# A nanobody against phosphate acyltransferase from Bacillales

This site on phosphate acyltransferase poses a mixed chemical problem. Its helices and strands present nonpolar side chains alongside exposed backbone groups and charges of both signs. A binder has to cover the oily surface without burying polar groups that lack a partner.

Target sequence: MSDLFTTIKGQVTGKNVRIVLPEGTDERTVGAAARLKKENIVTPILLGNKGEVEAVAKEIGVSVEGIAIHEPATDPLFDELVAAFVERRKG

Starting nanobody sequence: QVQLQESGGGLVQAGDSLRLSCAASGRISSNYMMGWFRQAPGKEREFVAASFTGTRLADSVKGRFTISRNNAKNTVYLQMNSLKPEDTAVYYCVAEFVLIVGDGTIEGPYDYWGQGTQVTVSS

The predicted pose of the binder on its target:
Amino acid sequence: MSDLFTTIKGQVTGKNVRIVLPEGTDERTVGAAARLKKENIVTPILLGNKGEVEAVAKEIGVSVEGIAIHEPATDPLFDELVAAFVERRKG
Amino acid sequence: QVQLQESGGGLVQAGDSLRLSCAASGRISSNYMMGWFRQAPGKEREFVAASFTGTRLADSVKGRFTISRNNAKNTVYLQMNSLKPEDTAVYYCVAEFVLIVGDGTIEGPYDYWGQGTQVTVSS
């Protein structure tokens, strides 16, 4: 968890950046998202079932208010991410 | 910093199978998009497969190749079945820490490549 924050701070300061957190029902992932939102470092997007994510947040005593939560199986974001991944590596 | 090392390449006959492995020296979490690209002699590098929250395969390999990953072992795999001579190439493992910048434009701060492993498919 601390390694994630260190990586993010060193590389994205001053940018409008969103980070996708695929394990949105993992307690560490939810805690990281809440901290990222609170510290306004980057904008987290959690992937997971909304009810389960919110239940985890309640369990560990953090808020996910204002954090986007997307279902992994139906989210067109993956297609966009793959397209960008391919485009950056053409040649 | 992540270093990637491919293995499992070699010389096989058309119709054979191979499994490529890509071991990472650094920590690979679910926040990394992992993928495979290949380059045949005299050709441009082309996309083969990607794994993140789901998987995606290039049309030319759908139904024959499968990508998988084991984050606990810091390893990604490419299972290649029903190999054809046109699959002959150097196969590169690629990793990117996934970030989205601005209006959905994606800038990964790290773009890591392996050294490549040769796959040669003879008829």

Every structure and binding outcome here comes from computation, and none from experiment. Residues are numbered sequentially along each chain, without an antibody numbering scheme. Each design swaps binder residues in the parent sequence, the best one so far, and is compared with it.

## CDR2 and CDR3 against the helices and strand

The first design swaps Gly54 to Leu in CDR2, where the glycine only grazes target Phe78. The swap is predicted to be neutral and is not kept. Leucine packs against Phe78, but binder Ile100 loses contact with target Leu77, so gain and loss may cancel.

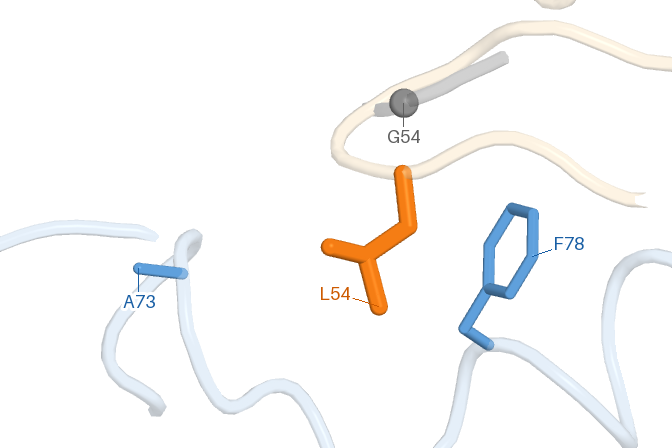
Gly54 to Leu beside target Ala73 and Phe78, with the old side chain gray, the new one orange and target residues blue. Only one of the repeated predictions is pictured each time, with dashes for its possible hydrogen bonds; the discussion ignores those that don't recur across predictions.

In CDR3, Phe97 rests on target Leu4 and Ile19, and the next design swaps Phe97 to Leu. The modelled interface is about as good as before, and the parent sequence stands. Leucine keeps only the Leu4 contact. Elsewhere, binder Tyr110 gains a hydrogen bond to the target, while binder Gly102 and Ile106 lose theirs. A smaller nonpolar group apparently suffices here.

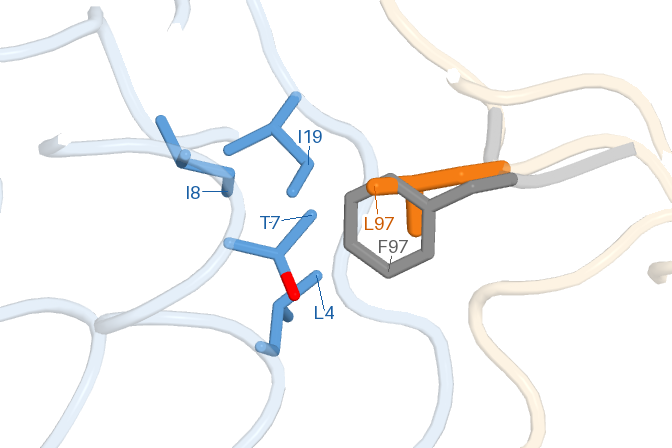
Phe97 to Leu with target Leu4, Thr7, Ile8 and Ile19.

Two CDR3 swaps come together: Ile100 to Arg and Asp111 to Glu. Ile100 pairs its backbone with target Arg18 and packs on Arg18, Leu77 and Leu81, while Asp111 forms a salt bridge with target Arg89. The pair is predicted to destabilize the complex severely and is dropped. No reliable binding pose emerges. An arginine beside Arg18 could bring repulsion and spoil nonpolar packing, but the longer acid at 111 may share the blame.

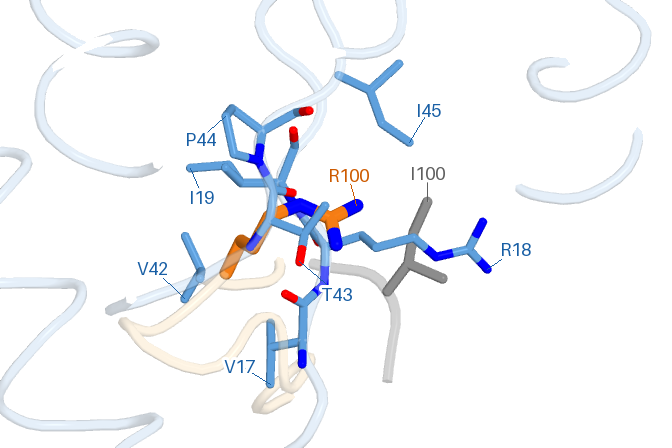
Ile100 to Arg, overlaid on the parent's pose, near target Val17, Arg18, Ile19 and Val42 through Ile45.

## CDR1 and the edges of the site

Binder Arg27, in CDR1, lies near the like charge of target Arg28. With Arg27 to Gly, the design comes out behind in the prediction and is set aside. Its pose is uncertain, so contacts cannot explain the result. Glycine may loosen the loop or forfeit an attraction to nearby target Asp3.

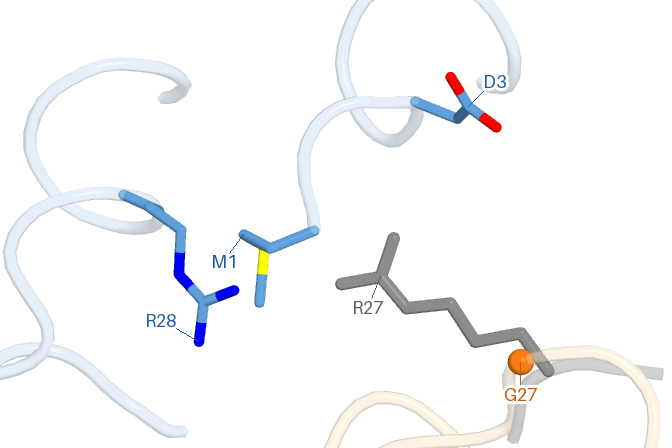
Arg27 to Gly near target Met1, Asp3 and Arg28.

Gly54 to Leu returns, now with Pro109 to Ile in CDR3. The glycine brushes target Phe78, and the proline packs on target Gln11. The modelled interface improves, and this design becomes the parent sequence. Leu54 covers target Pro72 and Phe78, Ile109 retains Gln11, and binder Arg27 forms a salt bridge with target Asp3, although binder Asn31 loses a hydrogen bond to target Val20. Since Leu54 alone is neutral in the prediction, the gain probably comes from Ile109 or from the combination.

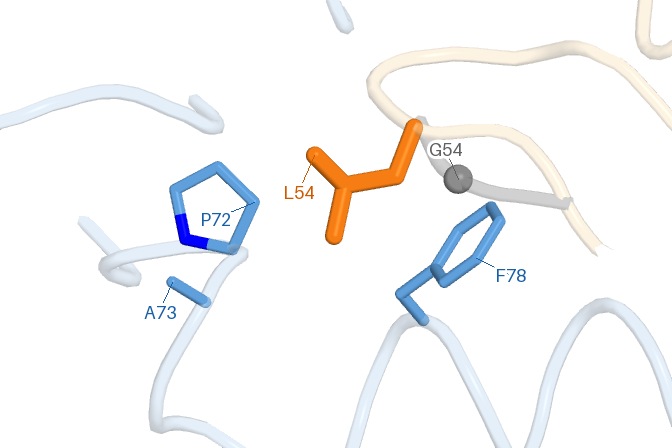
Gly54 to Leu with target Pro72, Ala73 and Phe78.

Arg56 in CDR2 lies across target Phe78 and Val82 and forms a salt bridge with Asp79. Swapping Arg56 to Lys leaves predicted binding essentially unchanged, so arginine stays. Lysine keeps both packing contacts without the salt bridge, suggesting that this ion pair contributes little.

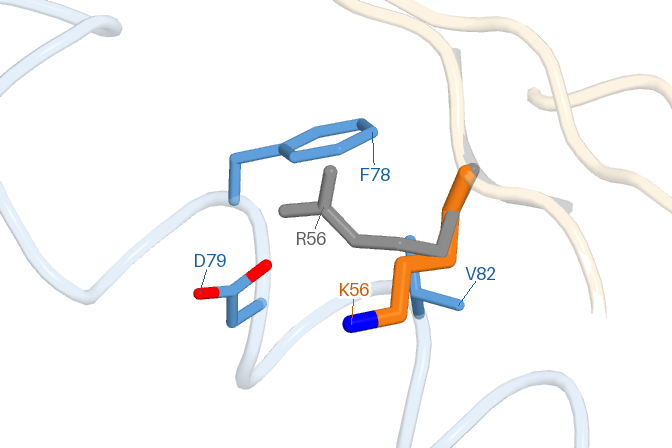
Arg56 to Lys beside target Phe78, Asp79 and Val82.

## The surface around target Leu81 and Phe85

Gly35, at the end of CDR1, makes marginal contact with target Phe85. The design carrying Gly35 to Arg is predicted to bind far more weakly and is discarded. It has no dependable pose. A long, charged side chain probably finds neither room nor a partner where Phe85 meets the nanobody.

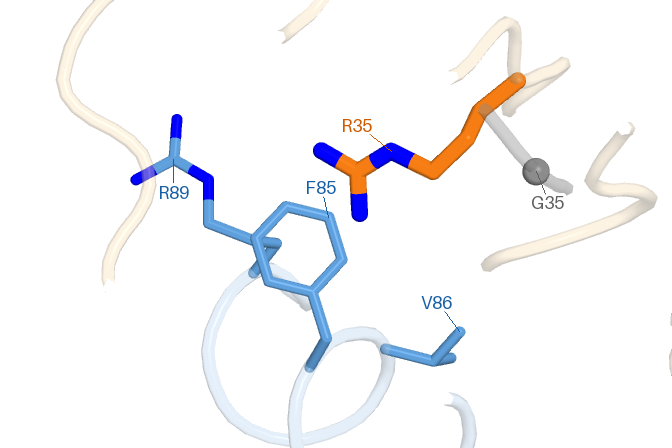
Gly35 to Arg near target Phe85, Val86 and Arg89.

The next swap is Val98 to Tyr in CDR3, where valine lightly touches target Ile19, Val20 and Leu81. The modelled interface deteriorates, and valine is retained. Tyrosine packs on Leu81 and Phe85 and hydrogen-bonds to the Phe85 backbone. However, binder Ala50 leaves target Val82, and binder Ile106 loses its backbone bond to target Arg88. The ring may make its contacts by displacing its neighbors.

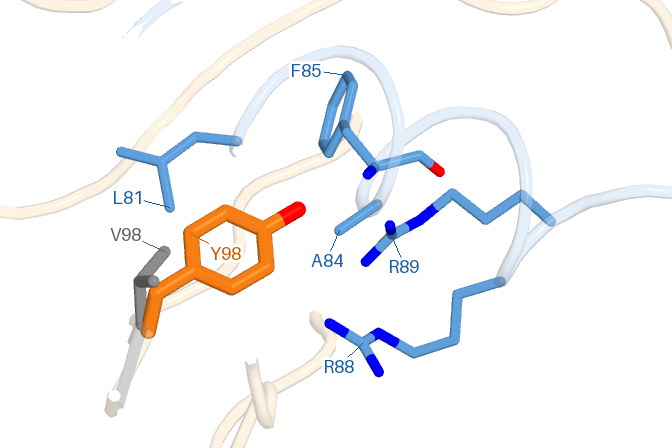
Val98 to Tyr among target Leu81, Ala84, Phe85, Arg88 and Arg89.

Met33 in CDR1 contacts target Leu81, Val82 and Phe85. Met33 to Phe is predicted to stabilize the complex and enters the parent sequence. The ring reaches target Val20, Pro22 and Leu47 while keeping Leu81. Binder Ser30 also gains contacts with target Asp26 and Thr29, though the Arg27 salt bridge to target Asp3 lapses. A rigid aromatic group plausibly fills the nonpolar space between strands and helix better than methionine.

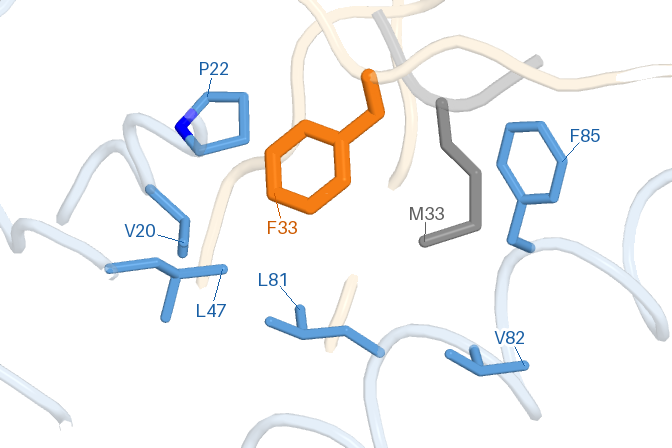
Met33 to Phe with target Val20, Pro22, Leu47, Leu81, Val82 and Phe85.

## CDR3 beside target Arg88 and Arg89

Binder Gly108 scarcely meets target Arg88. Gly108 to Ala is predicted to be deleterious and is not adopted. Alanine packs on Arg88, but binder Tyr110 loses its hydrogen bond to the backbone of target Thr7. The loop may depend on a conformation that glycine adopts more easily.

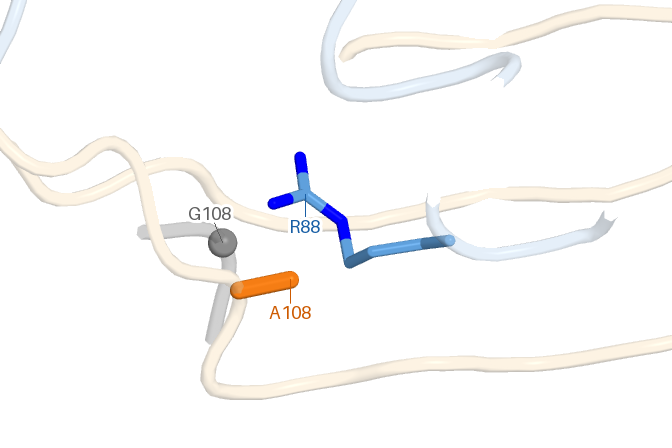
Gly108 to Ala beside target Arg88.

At the base of CDR3, Ala95 has only slight contact with target Arg89. With Ala95 to Tyr, the nanobody is predicted to bind more weakly, and the parent sequence holds. Tyrosine finds no consistent target partner, while binder Ser30 loses its packing on target Glu23 and Asp26, and binder Phe33 leaves target Leu47. The bulk probably disturbs CDR1 from within the nanobody.

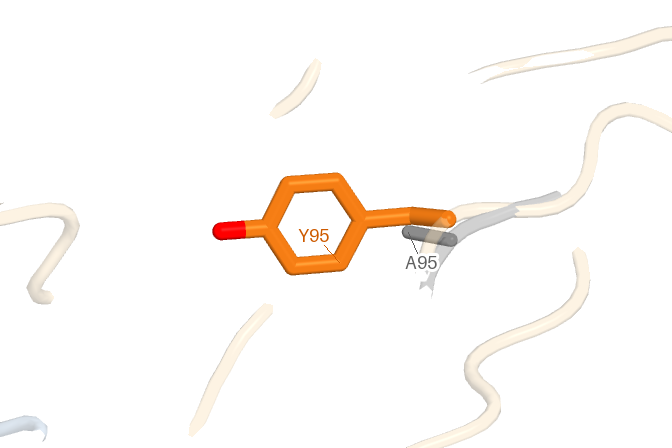
Ala95 to Tyr, with no target residue close enough to draw.

## The target loops at Pro22 and Asn16

Thr53 in CDR2 makes backbone hydrogen bonds with target Pro22 and Glu23. Its side chain bonds to the backbones of Pro22 and Leu47 and packs on Leu47 and Pro72. Thr53 to Gly comes out ahead in the prediction and is carried forward. Only the main-chain bonds to Pro22 and Glu23 remain, so the contacts alone do not explain the gain. Glycine may let the two backbones meet with less strain.

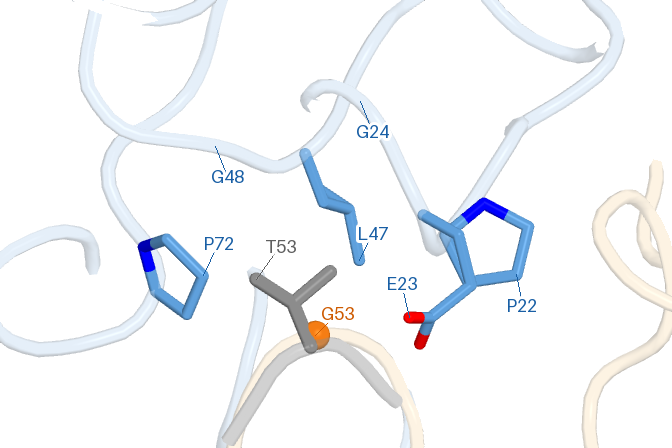
Thr53 to Gly near target Pro22, Glu23, Gly24, Leu47, Gly48 and Pro72.

Another design combines Met34 to Glu in CDR1 with Gly102 to Pro in CDR3. The old residues just skim target Phe85 and Asn16, respectively. The pair is predicted to be beneficial, and both swaps join the parent sequence. Glu34 remains marginal to the interface, Pro102 packs on Asn16, and binder Phe97 gains contact with target Ile8. Proline could steady the loop, but neither swap is tested alone.

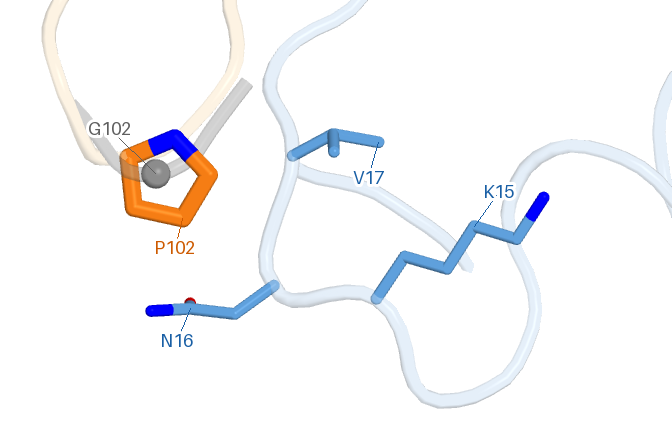
Gly102 to Pro beside target Lys15, Asn16 and Val17.

## The flanks of the interface

Binder Ile106 packs on target Glu80, Leu81 and Ala84, and its backbone hydrogen-bonds to Arg88. After Ile106 to Tyr, the modelled interface deteriorates sharply, so isoleucine stays. Tyrosine keeps the packing, reaches Leu77 and hydrogen-bonds to Glu80, but the Arg88 bond disappears. That bond also vanishes with Phe97 to Leu at no predicted cost, so its loss is an incomplete explanation. The ring may be too large for this helix face.

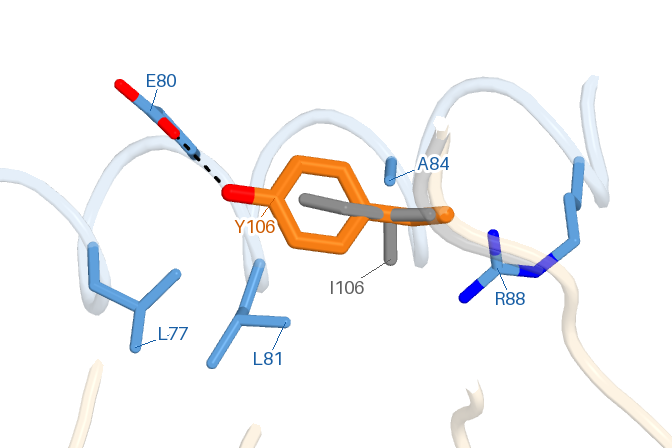
Ile106 to Tyr against target Leu77, Glu80, Leu81, Ala84 and Arg88.

In CDR1, Ile28 to Val is paired with Tyr32 to Trp. The original side chains graze target Arg28 and Pro22, respectively. The design draws level in the prediction and is not kept. Val28 sits loosely by target Asp3, Leu4 and Thr7, and Trp32 still only brushes Pro22. Both positions seem peripheral to binding.

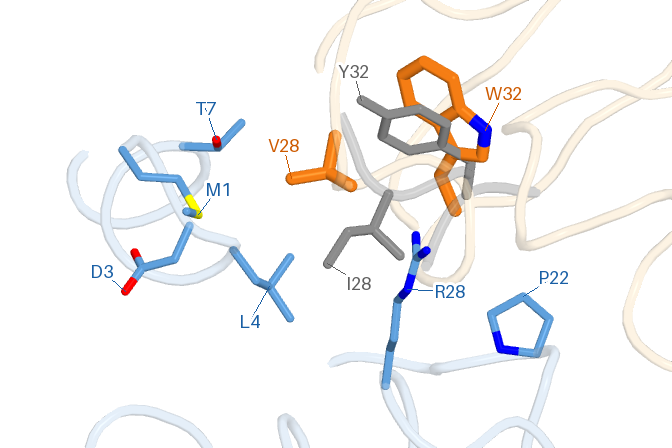
Ile28 to Val and Tyr32 to Trp near target Met1, Asp3, Leu4, Thr7, Pro22 and Arg28.

Thr55 to Met in CDR2 accompanies Ile100 to Gln in CDR3. Thr55 has a glancing contact with target Phe78, while Ile100 pairs with the backbone of target Arg18 and packs on Arg18 and Val20. The swaps are predicted to destabilize the complex, and neither is retained. Met55 finds no stable partner, and Gln100 keeps the backbone bond but loses the packing. Binder Arg27 also loses its restored salt bridge to target Asp3. A nonpolar residue may be preferred at 100, although both swaps there come with a second change.

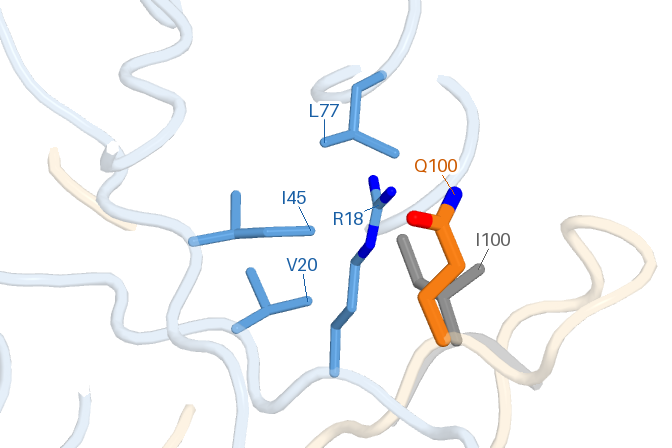
Ile100 to Gln with target Arg18, Val20, Ile45 and Leu77.

## The complex as a whole

The best design carries Met33 to Phe, Met34 to Glu, Thr53 to Gly, Gly54 to Leu, Gly102 to Pro and Pro109 to Ile. It comes out far ahead of the starting nanobody in the prediction, with a confidently modelled interface.

Final sequence: QVQLQESGGGLVQAGDSLRLSCAASGRISSNYFEGWFRQAPGKEREFVAASFGLTRLADSVKGRFTISRNNAKNTVYLQMNSLKPEDTAVYYCVAEFVLIVPDGTIEGIYDYWGQGTQVTVSS

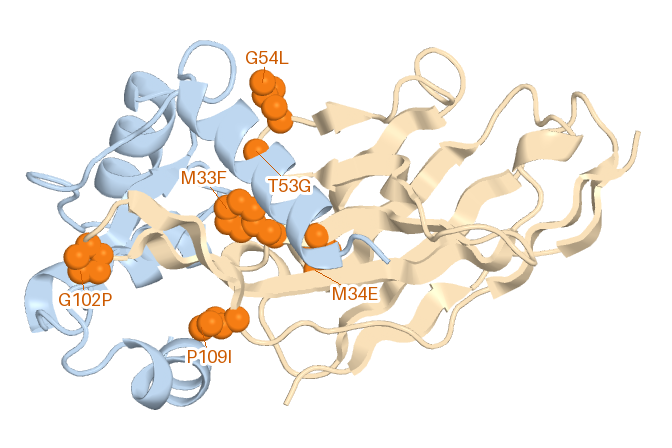
The final complex, with the target pale blue, the binder pale orange and side chains that differ from the start as orange spheres.

## What the target asks of a binder

The predictions favor nonpolar cover for target Val20, Pro22, Phe78, Leu81 and Phe85, supplied by aromatic binder residues Phe33, Phe37, Phe47 and Phe52, with Leu54 at the edge. In CDR3, Val98 and Ile100 pair their backbones with target Val20 and Arg18. Compact nonpolar side chains appear to suit these positions and 106, while 97 accepts phenylalanine or leucine. Binder Glu96 and Asp111 supply negative charge to target Arg88 and Arg89. Arginine is preferred to glycine at binder position 27, whereas 56 tolerates lysine.

The models also favor small binder residues at 35, 53, 95 and 108. Pro102 with Glu34, and Ile109 with Leu54, are supported as pairs. Swaps to avoid are arginine at 35, tyrosine at 95, 98 or 106 and, less certainly, polar groups at 100. Added contacts alone do not ensure tighter predicted binding, particularly when neighboring residues lose theirs.